Researcher: The target is a nucleotidyltransferase domain-containing protein from Flavobacteriaceae, possibly a single domain of it: MTNKTLNRIINYIKIVADPESIILFGSFAKGNNNLHSDIDLLLIMEDVYFKNILVNQISHFISELSLRSDVLIHSKKEIEIANKDSFSFLGSIIKEGKIIYTKLR

The starting nanobody, numbered sequentially along its chain, is: EVQLVESGGGLVQAGGSLRLFCAASGFTVSRYFIAWLRQAPGKRREWVALITPRGVPIYADSVKDRFTISRDNAKNTVSLQMNSLKPEDTAIYFCARGSPGGSLLWGQGTQVTVSS

In silico complex, binder last:
């Protein structure tokens, strides 16, 4: 996957979800990817409504680029709670994932 | 208090058009994701269209290119223009936004009936 393709995905997500930040995790974040590696993304949003609609729309866009993905969406409040539990799956994503976009303030 | 009130439903022949309105009170529509959902008798409620705070529309595949969601910030309303209506579009239509606690807030709905 090229940096151009990643930027297209980030720009699409900014348009449809307006997230506070995007974290890349899983095999791409660890450099442990193969020919069919998933792009795994965590979106952090201020408020999370219509999560299933947004996940489906973003996953579909990524599939049109011939990539597979896992897309997670969580609120800032959920992230703050998860940050206090180093053993949770979400906590590990925050600790070990790569921030690829943060909304400027 | 926060309310959503749907209007504009009615009886229409297949191939016809209707425009639904969602009037919001107690909050500003442009600060929220606003969706239209529908429920036909004996079926689960399904989403139809969504407009983001930035004004970007998203549509279910079944209504894409036939329905248009739009927002009027001055009137604090969201509308759904429904063209090329089919009998399978017959349903109660609800507009919705999120509420504290993660559930959806929506109103009583407006009936759309499409006859063949």
């Amino acid at each position: 996957m090229t940096n151009k393709t990643l930027n297209r995905i980030i720009n699409y997500i900014k348009i449809v979800a307006d997230p506070e930040s995007i974290i890349l995790f899983g095999s791409f974040a660890k450099g442990n990817n193969n020919l069919h590696s998933d792009i795994d993304l965590l979106l952090i949003m201020e408020d999370v409504y219509f999560k299933n609609i947004l996940v489906n729309q973003i996953s579909h866009f990524i599939s049109e680029l011939s990539l597979r993905s896992d897309v997670l969406i969580h609120s800032k409040k959920e992230i703050e709670i998860a940050n206090k539990d180093s053993f949770s799956f979400l906590g590990s994503i925050i600790k070990e994932g790569k921030i690829i976009y943060t909304k400027l303030r | 208090e926060v309310q959503l009130v749907e209007s504009g439903g009615g009886l229409v022949q297949a191939g016809g058009s209707l425009r639904l309105f969602c009037a919001a009170s107690g909050f500003t529509v442009s600060r929220y994701f606003i969706a239209w959902l529908r429920q036909a008798p004996g079926k689960r409620r399904e989403w139809v269209a969504l407009i983001t705070p930035r004004g970007v529309p998203i549509y279910a595949d079944s209504v894409k290119d036939r329905f248009t969601i739009s927002r009027d910030n001055a009137k604090n309303t969201v509308s759904l223009q429904m063209n090329s209506l089919k009998p399978e579009d017959t349903a109660i239509y609800f507009c919705a936004r999120g509420s504290p606690g993660g559930s959806l807030l929506w109103g009583q709905g407006t009936q759309v009936t499409v006859s063949s």

Modeller: Every structure and binding outcome here is computed, and nothing is measured.

Researcher: What does L50->F do in the binder's CDR2?

Modeller: It is predicted to impair binding. The leucine packs against F50 and I53 of the target. With phenylalanine there is no reliable pose, so poor fit of the rigid ring is only a guess. The starting design remains the parent.

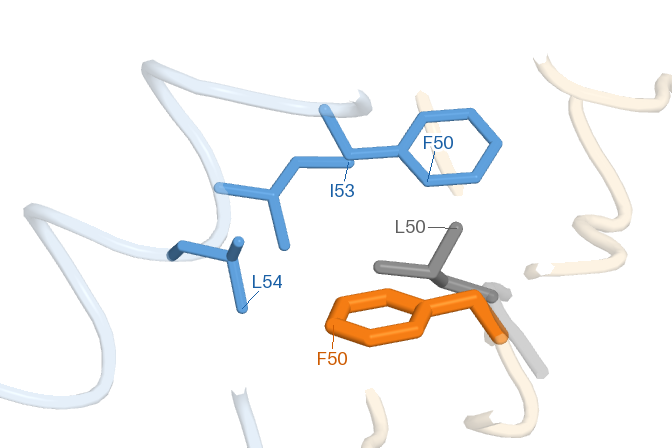
Binder L50->F near target F50, I53 and L54, with the old side chain gray, the new one orange and the target blue. Each close-up shows one of several predicted models, with close polar atoms joined by dashes; some don't hold up in repeat predictions, and the text doesn't count them.

Researcher: And L50->H/A96->N, which also changes CDR3?

Modeller: The pair is expected to hurt and is dropped. Both original residues meet target F50, though A96 only grazes it. Polar groups may suit that greasy surface poorly, but the pose is uncertain and neither substitution can be singled out.

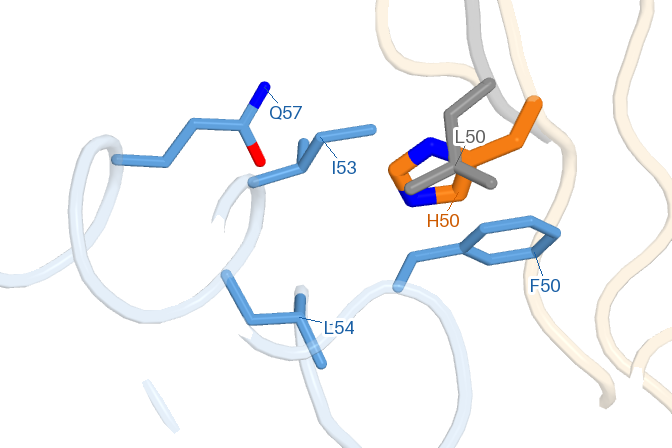
Binder L50->H near target F50, I53, L54 and Q57.

Researcher: What about V56->F in CDR2?

Modeller: This is predicted to improve binding greatly, and the design becomes the parent. Valine reaches only target I15, whereas phenylalanine spans Y12, I15, V16 and Q57, probably burying more of this largely hydrophobic helical surface. Binder T52 also gains a hydrogen bond to the target's I15 backbone, and binder I58 now contacts target I53.

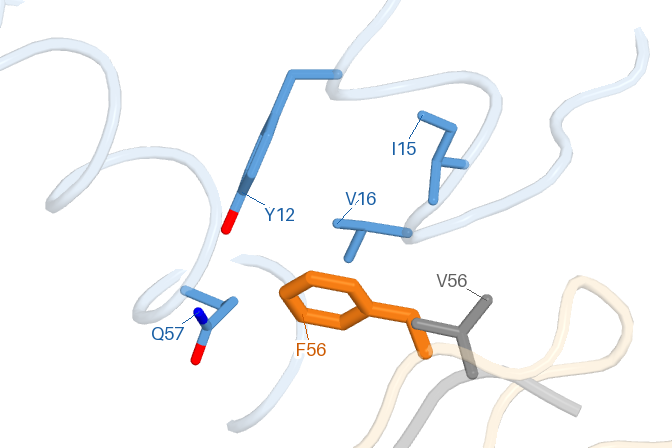
Binder V56->F with target Y12, I15, V16 and Q57.

Researcher: How does F33->M/G102->N fare, in CDR1 and CDR3?

Modeller: Together they are expected to help, so both carry forward. Methionine keeps the ring's contacts with target A17, F50 and L54 but gives up M45. Where glycine brushed target V48 and Y49, asparagine packs against Y49 and hydrogen-bonds to its backbone. Binder T52 adds a bond to the target's V16 backbone, and binder L104 reaches Y49. A more adaptable side chain at 33, the new hydrogen bonds, or both could be responsible.

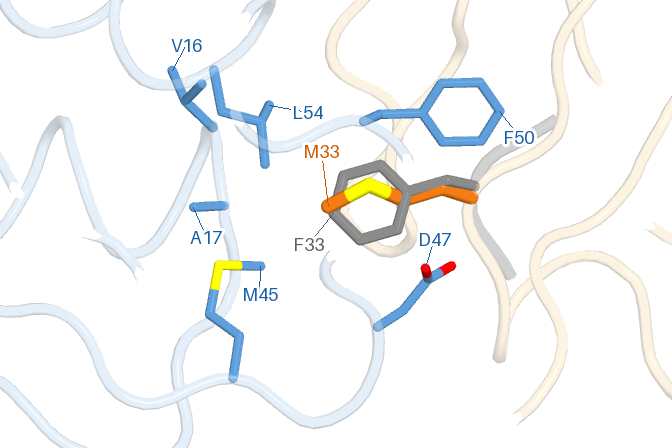
Binder F33->M with target A17, M45, F50 and L54.

Researcher: What happens with P53->R in CDR2?

Modeller: Binding is predicted to improve, making this the new parent. Proline hardly meets target D18, while arginine lies against it, forms a salt bridge and hydrogen-bonds to its backbone. That seems to outweigh the nearby positive charge of target K103 and the loss of binder T52's bond to I15. Binder M33 also trades target A17 for D47.

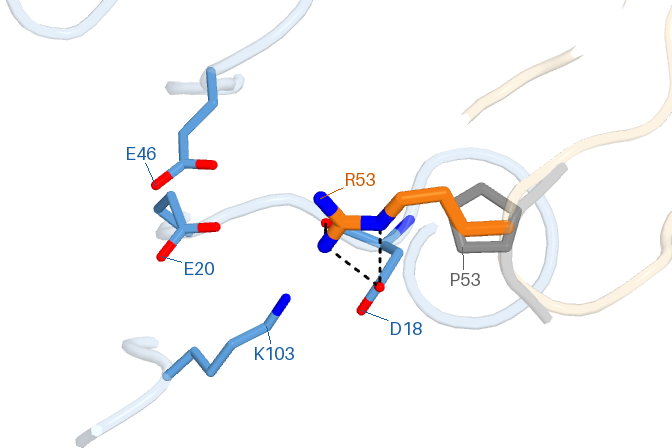
Binder P53->R with target D18, E20, E46 and K103.

Researcher: Next is M33->Y/G98->S, in CDR1 and CDR3.

Modeller: That is expected to hurt badly, and the parent stays. Tyrosine keeps target F50 and L54, swaps D47 for Y49 and hydrogen-bonds to the A17 backbone. Serine rests on target Y49, which glycine only skimmed. However, binder T52 loses its bond to V16, N102 loses V48 and L104 loses Y49. This design alone cannot apportion the blame.

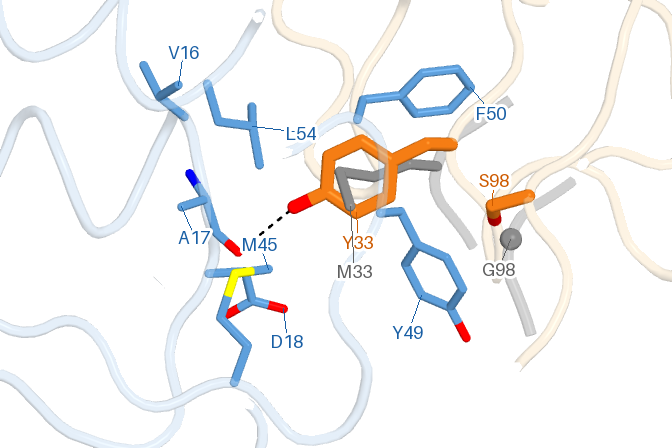
Binder M33->Y/G98->S with target A17, Y49, F50 and L54.

Researcher: What of R54->H in CDR2?

Modeller: It is predicted to impair binding and is not kept. Both side chains lie against target I15 and D18, so the contacts don't explain it. Arginine's positive charge may suit the acidic D18 better than a mostly neutral histidine does.

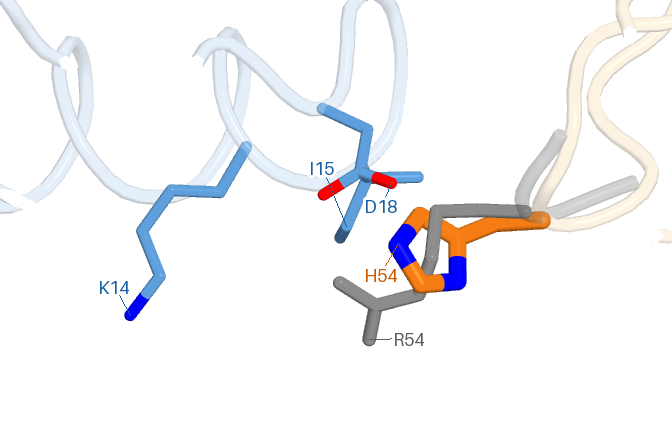
Binder R54->H with target K14, I15 and D18.

Researcher: And G98->Y in CDR3?

Modeller: The substitution is expected to hurt severely, so glycine stays. It sits just within reach of target D47, Y49 and F50, perhaps leaving no room for a ring. That is tentative, because the variant's pose cannot be trusted.

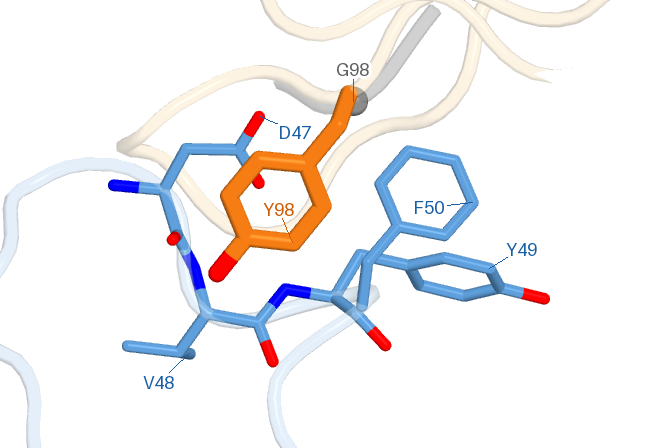
Binder G98->Y, laid onto the parent's pose, near target D47, V48, Y49 and F50.

Researcher: What does L104->F do in the same loop?

Modeller: It is expected to hurt, and leucine is retained. Phenylalanine meets the same target rings, Y49 and F50, while binder N102 loses V48. The extra bulk reaches no new residue, but the cause of the decline is unclear.

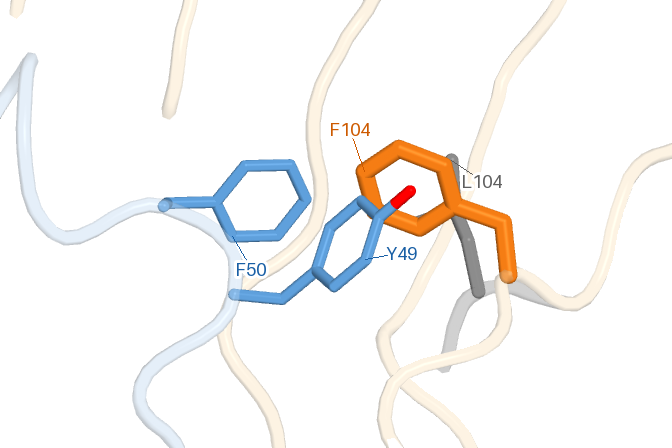
Binder L104->F with target Y49 and F50.

Researcher: How about R54->W in CDR2?

Modeller: This one is predicted to impair binding sharply and is set aside. Tryptophan still touches target I15 and D18, but binder T52 loses its V16 bond, L104 loses Y49, and M33 shifts from D47 to A17. Like histidine, it gives up arginine's charge and flexibility, and its greater bulk may also disturb the interface.

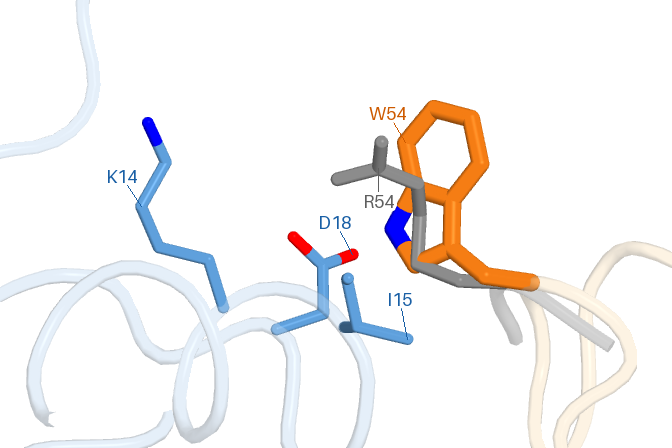
Binder R54->W with target K14, I15 and D18.

Researcher: And G98->H in CDR3?

Modeller: Histidine is expected to hurt greatly, leaving the parent unchanged. It packs on target Y49, more than glycine's glancing contact, yet binder T52 loses its V16 bond, N102 loses V48, and M33 moves from D47 to A17. As with tyrosine, the loop may need glycine's small size or backbone freedom.

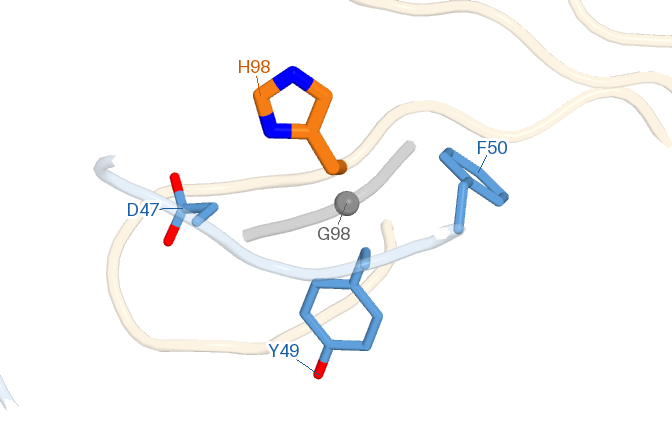
Binder G98->H with target D47, Y49 and F50.

Researcher: What about its neighbour, S99->A?

Modeller: Predicted binding is essentially unchanged, so the parent stands. Serine only grazes target D47 and alanine has no lasting contact, suggesting the hydroxyl contributes little. Binder N102 loses target V48 here too, so that loss alone probably doesn't explain the declines in other designs.

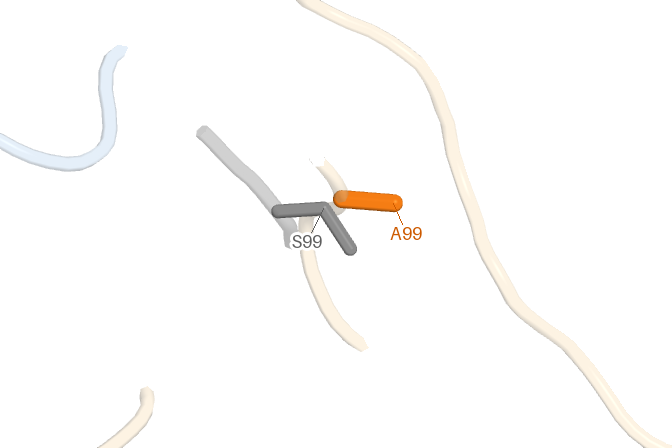
Binder S99->A, with no target residue close enough to draw.

Researcher: What does M33->Y do by itself in CDR1?

Modeller: Alone, it is predicted to impair binding heavily and is dropped. Tyrosine again bonds to the target's A17 backbone and keeps F50 and L54, now exchanging D47 for M45, while binder N102 loses V48. The hydrogen bond may not repay the cost of fitting a rigid ring with a polar tip here. This substitution could account for the earlier pair's decline, leaving G98->S unresolved.

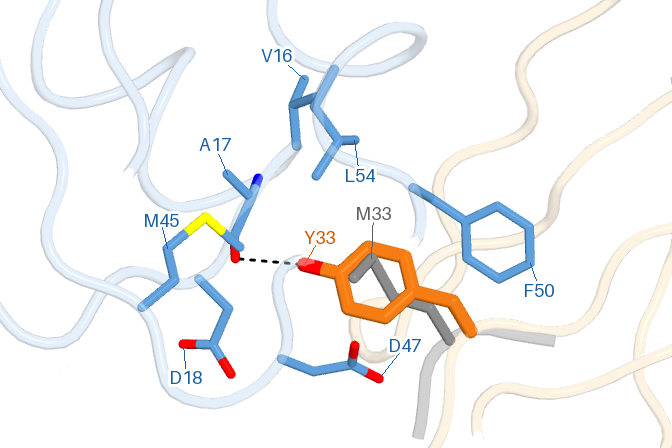
Binder M33->Y with target A17, M45, D47, F50 and L54.

Researcher: And F56->W in CDR2?

Modeller: It is expected to hurt a great deal, so phenylalanine remains. Tryptophan holds target I15 and V16 but loses Y12 and Q57, and binder N102 loses V48. Valine seems too small to span this patch, and tryptophan too large or awkwardly shaped to settle into it.

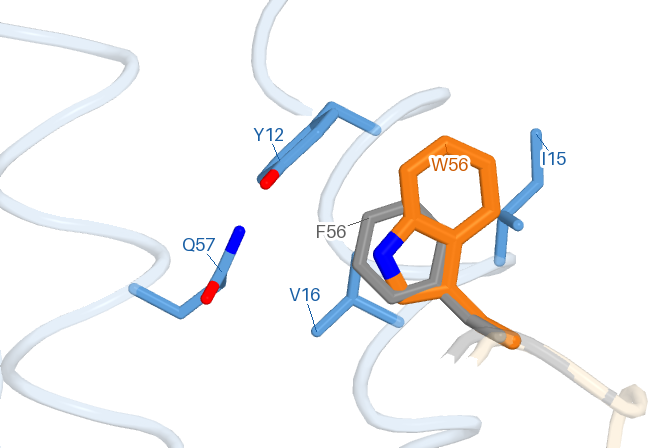
Binder F56->W with target Y12, I15, V16 and Q57.

Researcher: How does A35->L fare, at the end of CDR1?

Modeller: Binding is predicted to be strongly impaired, and alanine stays. Both residues contact target F50, and binder N102 again loses V48, which explains little. Possibly leucine crowds the space that the target's ring occupies.

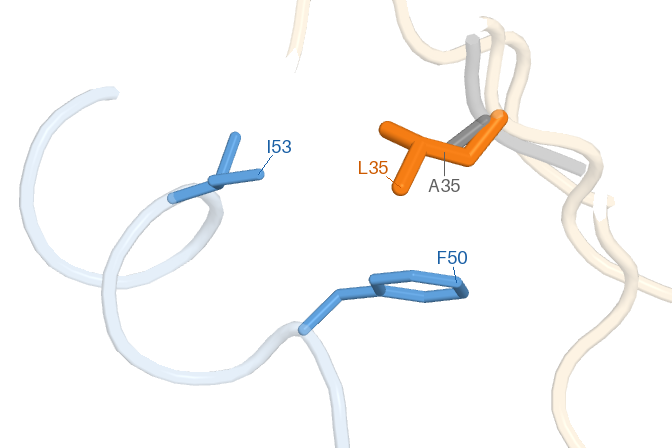
Binder A35->L with target F50 and I53.

Researcher: What about R53->K/G98->D, in CDR2 and CDR3?

Modeller: The combination is expected to hurt badly and is not adopted. Lysine keeps the charge but scarcely reaches target D18, losing arginine's salt bridge and backbone bond. Aspartate, unlike glycine, packs against target V48, Y49 and F50 and bonds to the Y49 backbone. Binder M33 moves from D47 to V48, which N102 loses. The weakened D18 contact, an acid against hydrophobic residues, or both may be responsible.

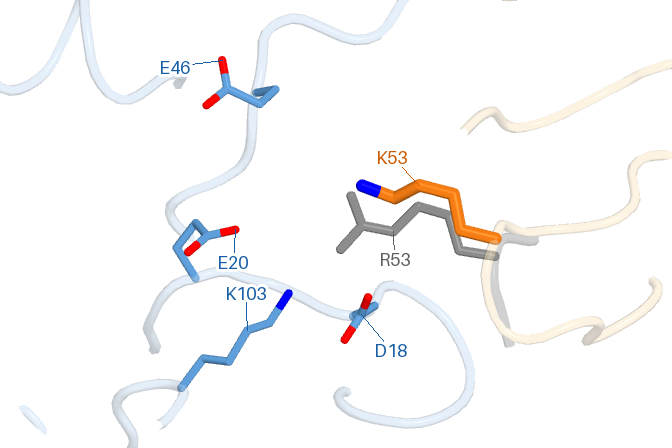
Binder R53->K with target D18, E20, E46 and K103.

Researcher: Which design is best overall?

Modeller: The one carrying F33->M/P53->R/V56->F/G102->N, which has a confidently modelled interface and is predicted to bind far better than the start: EVQLVESGGGLVQAGGSLRLFCAASGFTVSRYMIAWLRQAPGKRREWVALITRRGFPIYADSVKDRFTISRDNAKNTVSLQMNSLKPEDTAIYFCARGSPGNSLLWGQGTQVTVSS

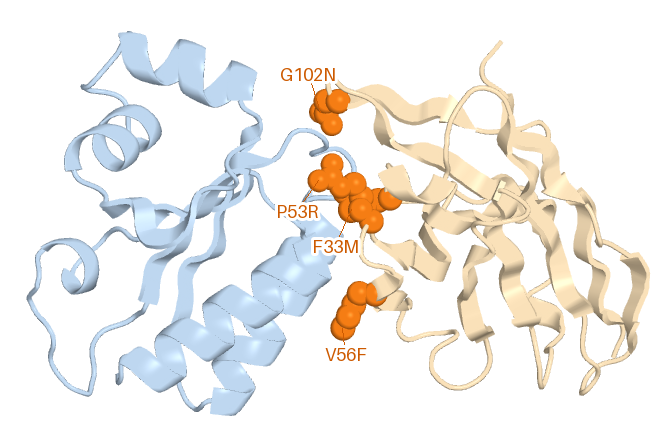
The final complex, with the target pale blue, the binder pale orange and the substituted side chains as orange spheres.

Researcher: So what does this target want from a binder?

Modeller: The predictions favor closely fitted hydrophobic side chains on two patches, plus positive charge at D18. The target's Y12, I15, V16 and Q57 patch suits phenylalanine at binder position 56. Around target Y49, F50, I53 and L54, the binder does best with M33, small A35, and leucines at 50 and 104, supported by W47 and I58. Arginines at binder 53 and 54 meet target D18, with R53 making the salt bridge, while T52 bonds to the target's V16 backbone.

Binder M33 and N102 are supported only as a pair, and N102 ends up against target V48 without its earlier hydrogen bond. Position 99 tolerates alanine, but 98 is best left as glycine. The predictions argue against tyrosine at 33, leucine at 35, tryptophan at 56, and the rings tried at 50, 54, 98 and 104.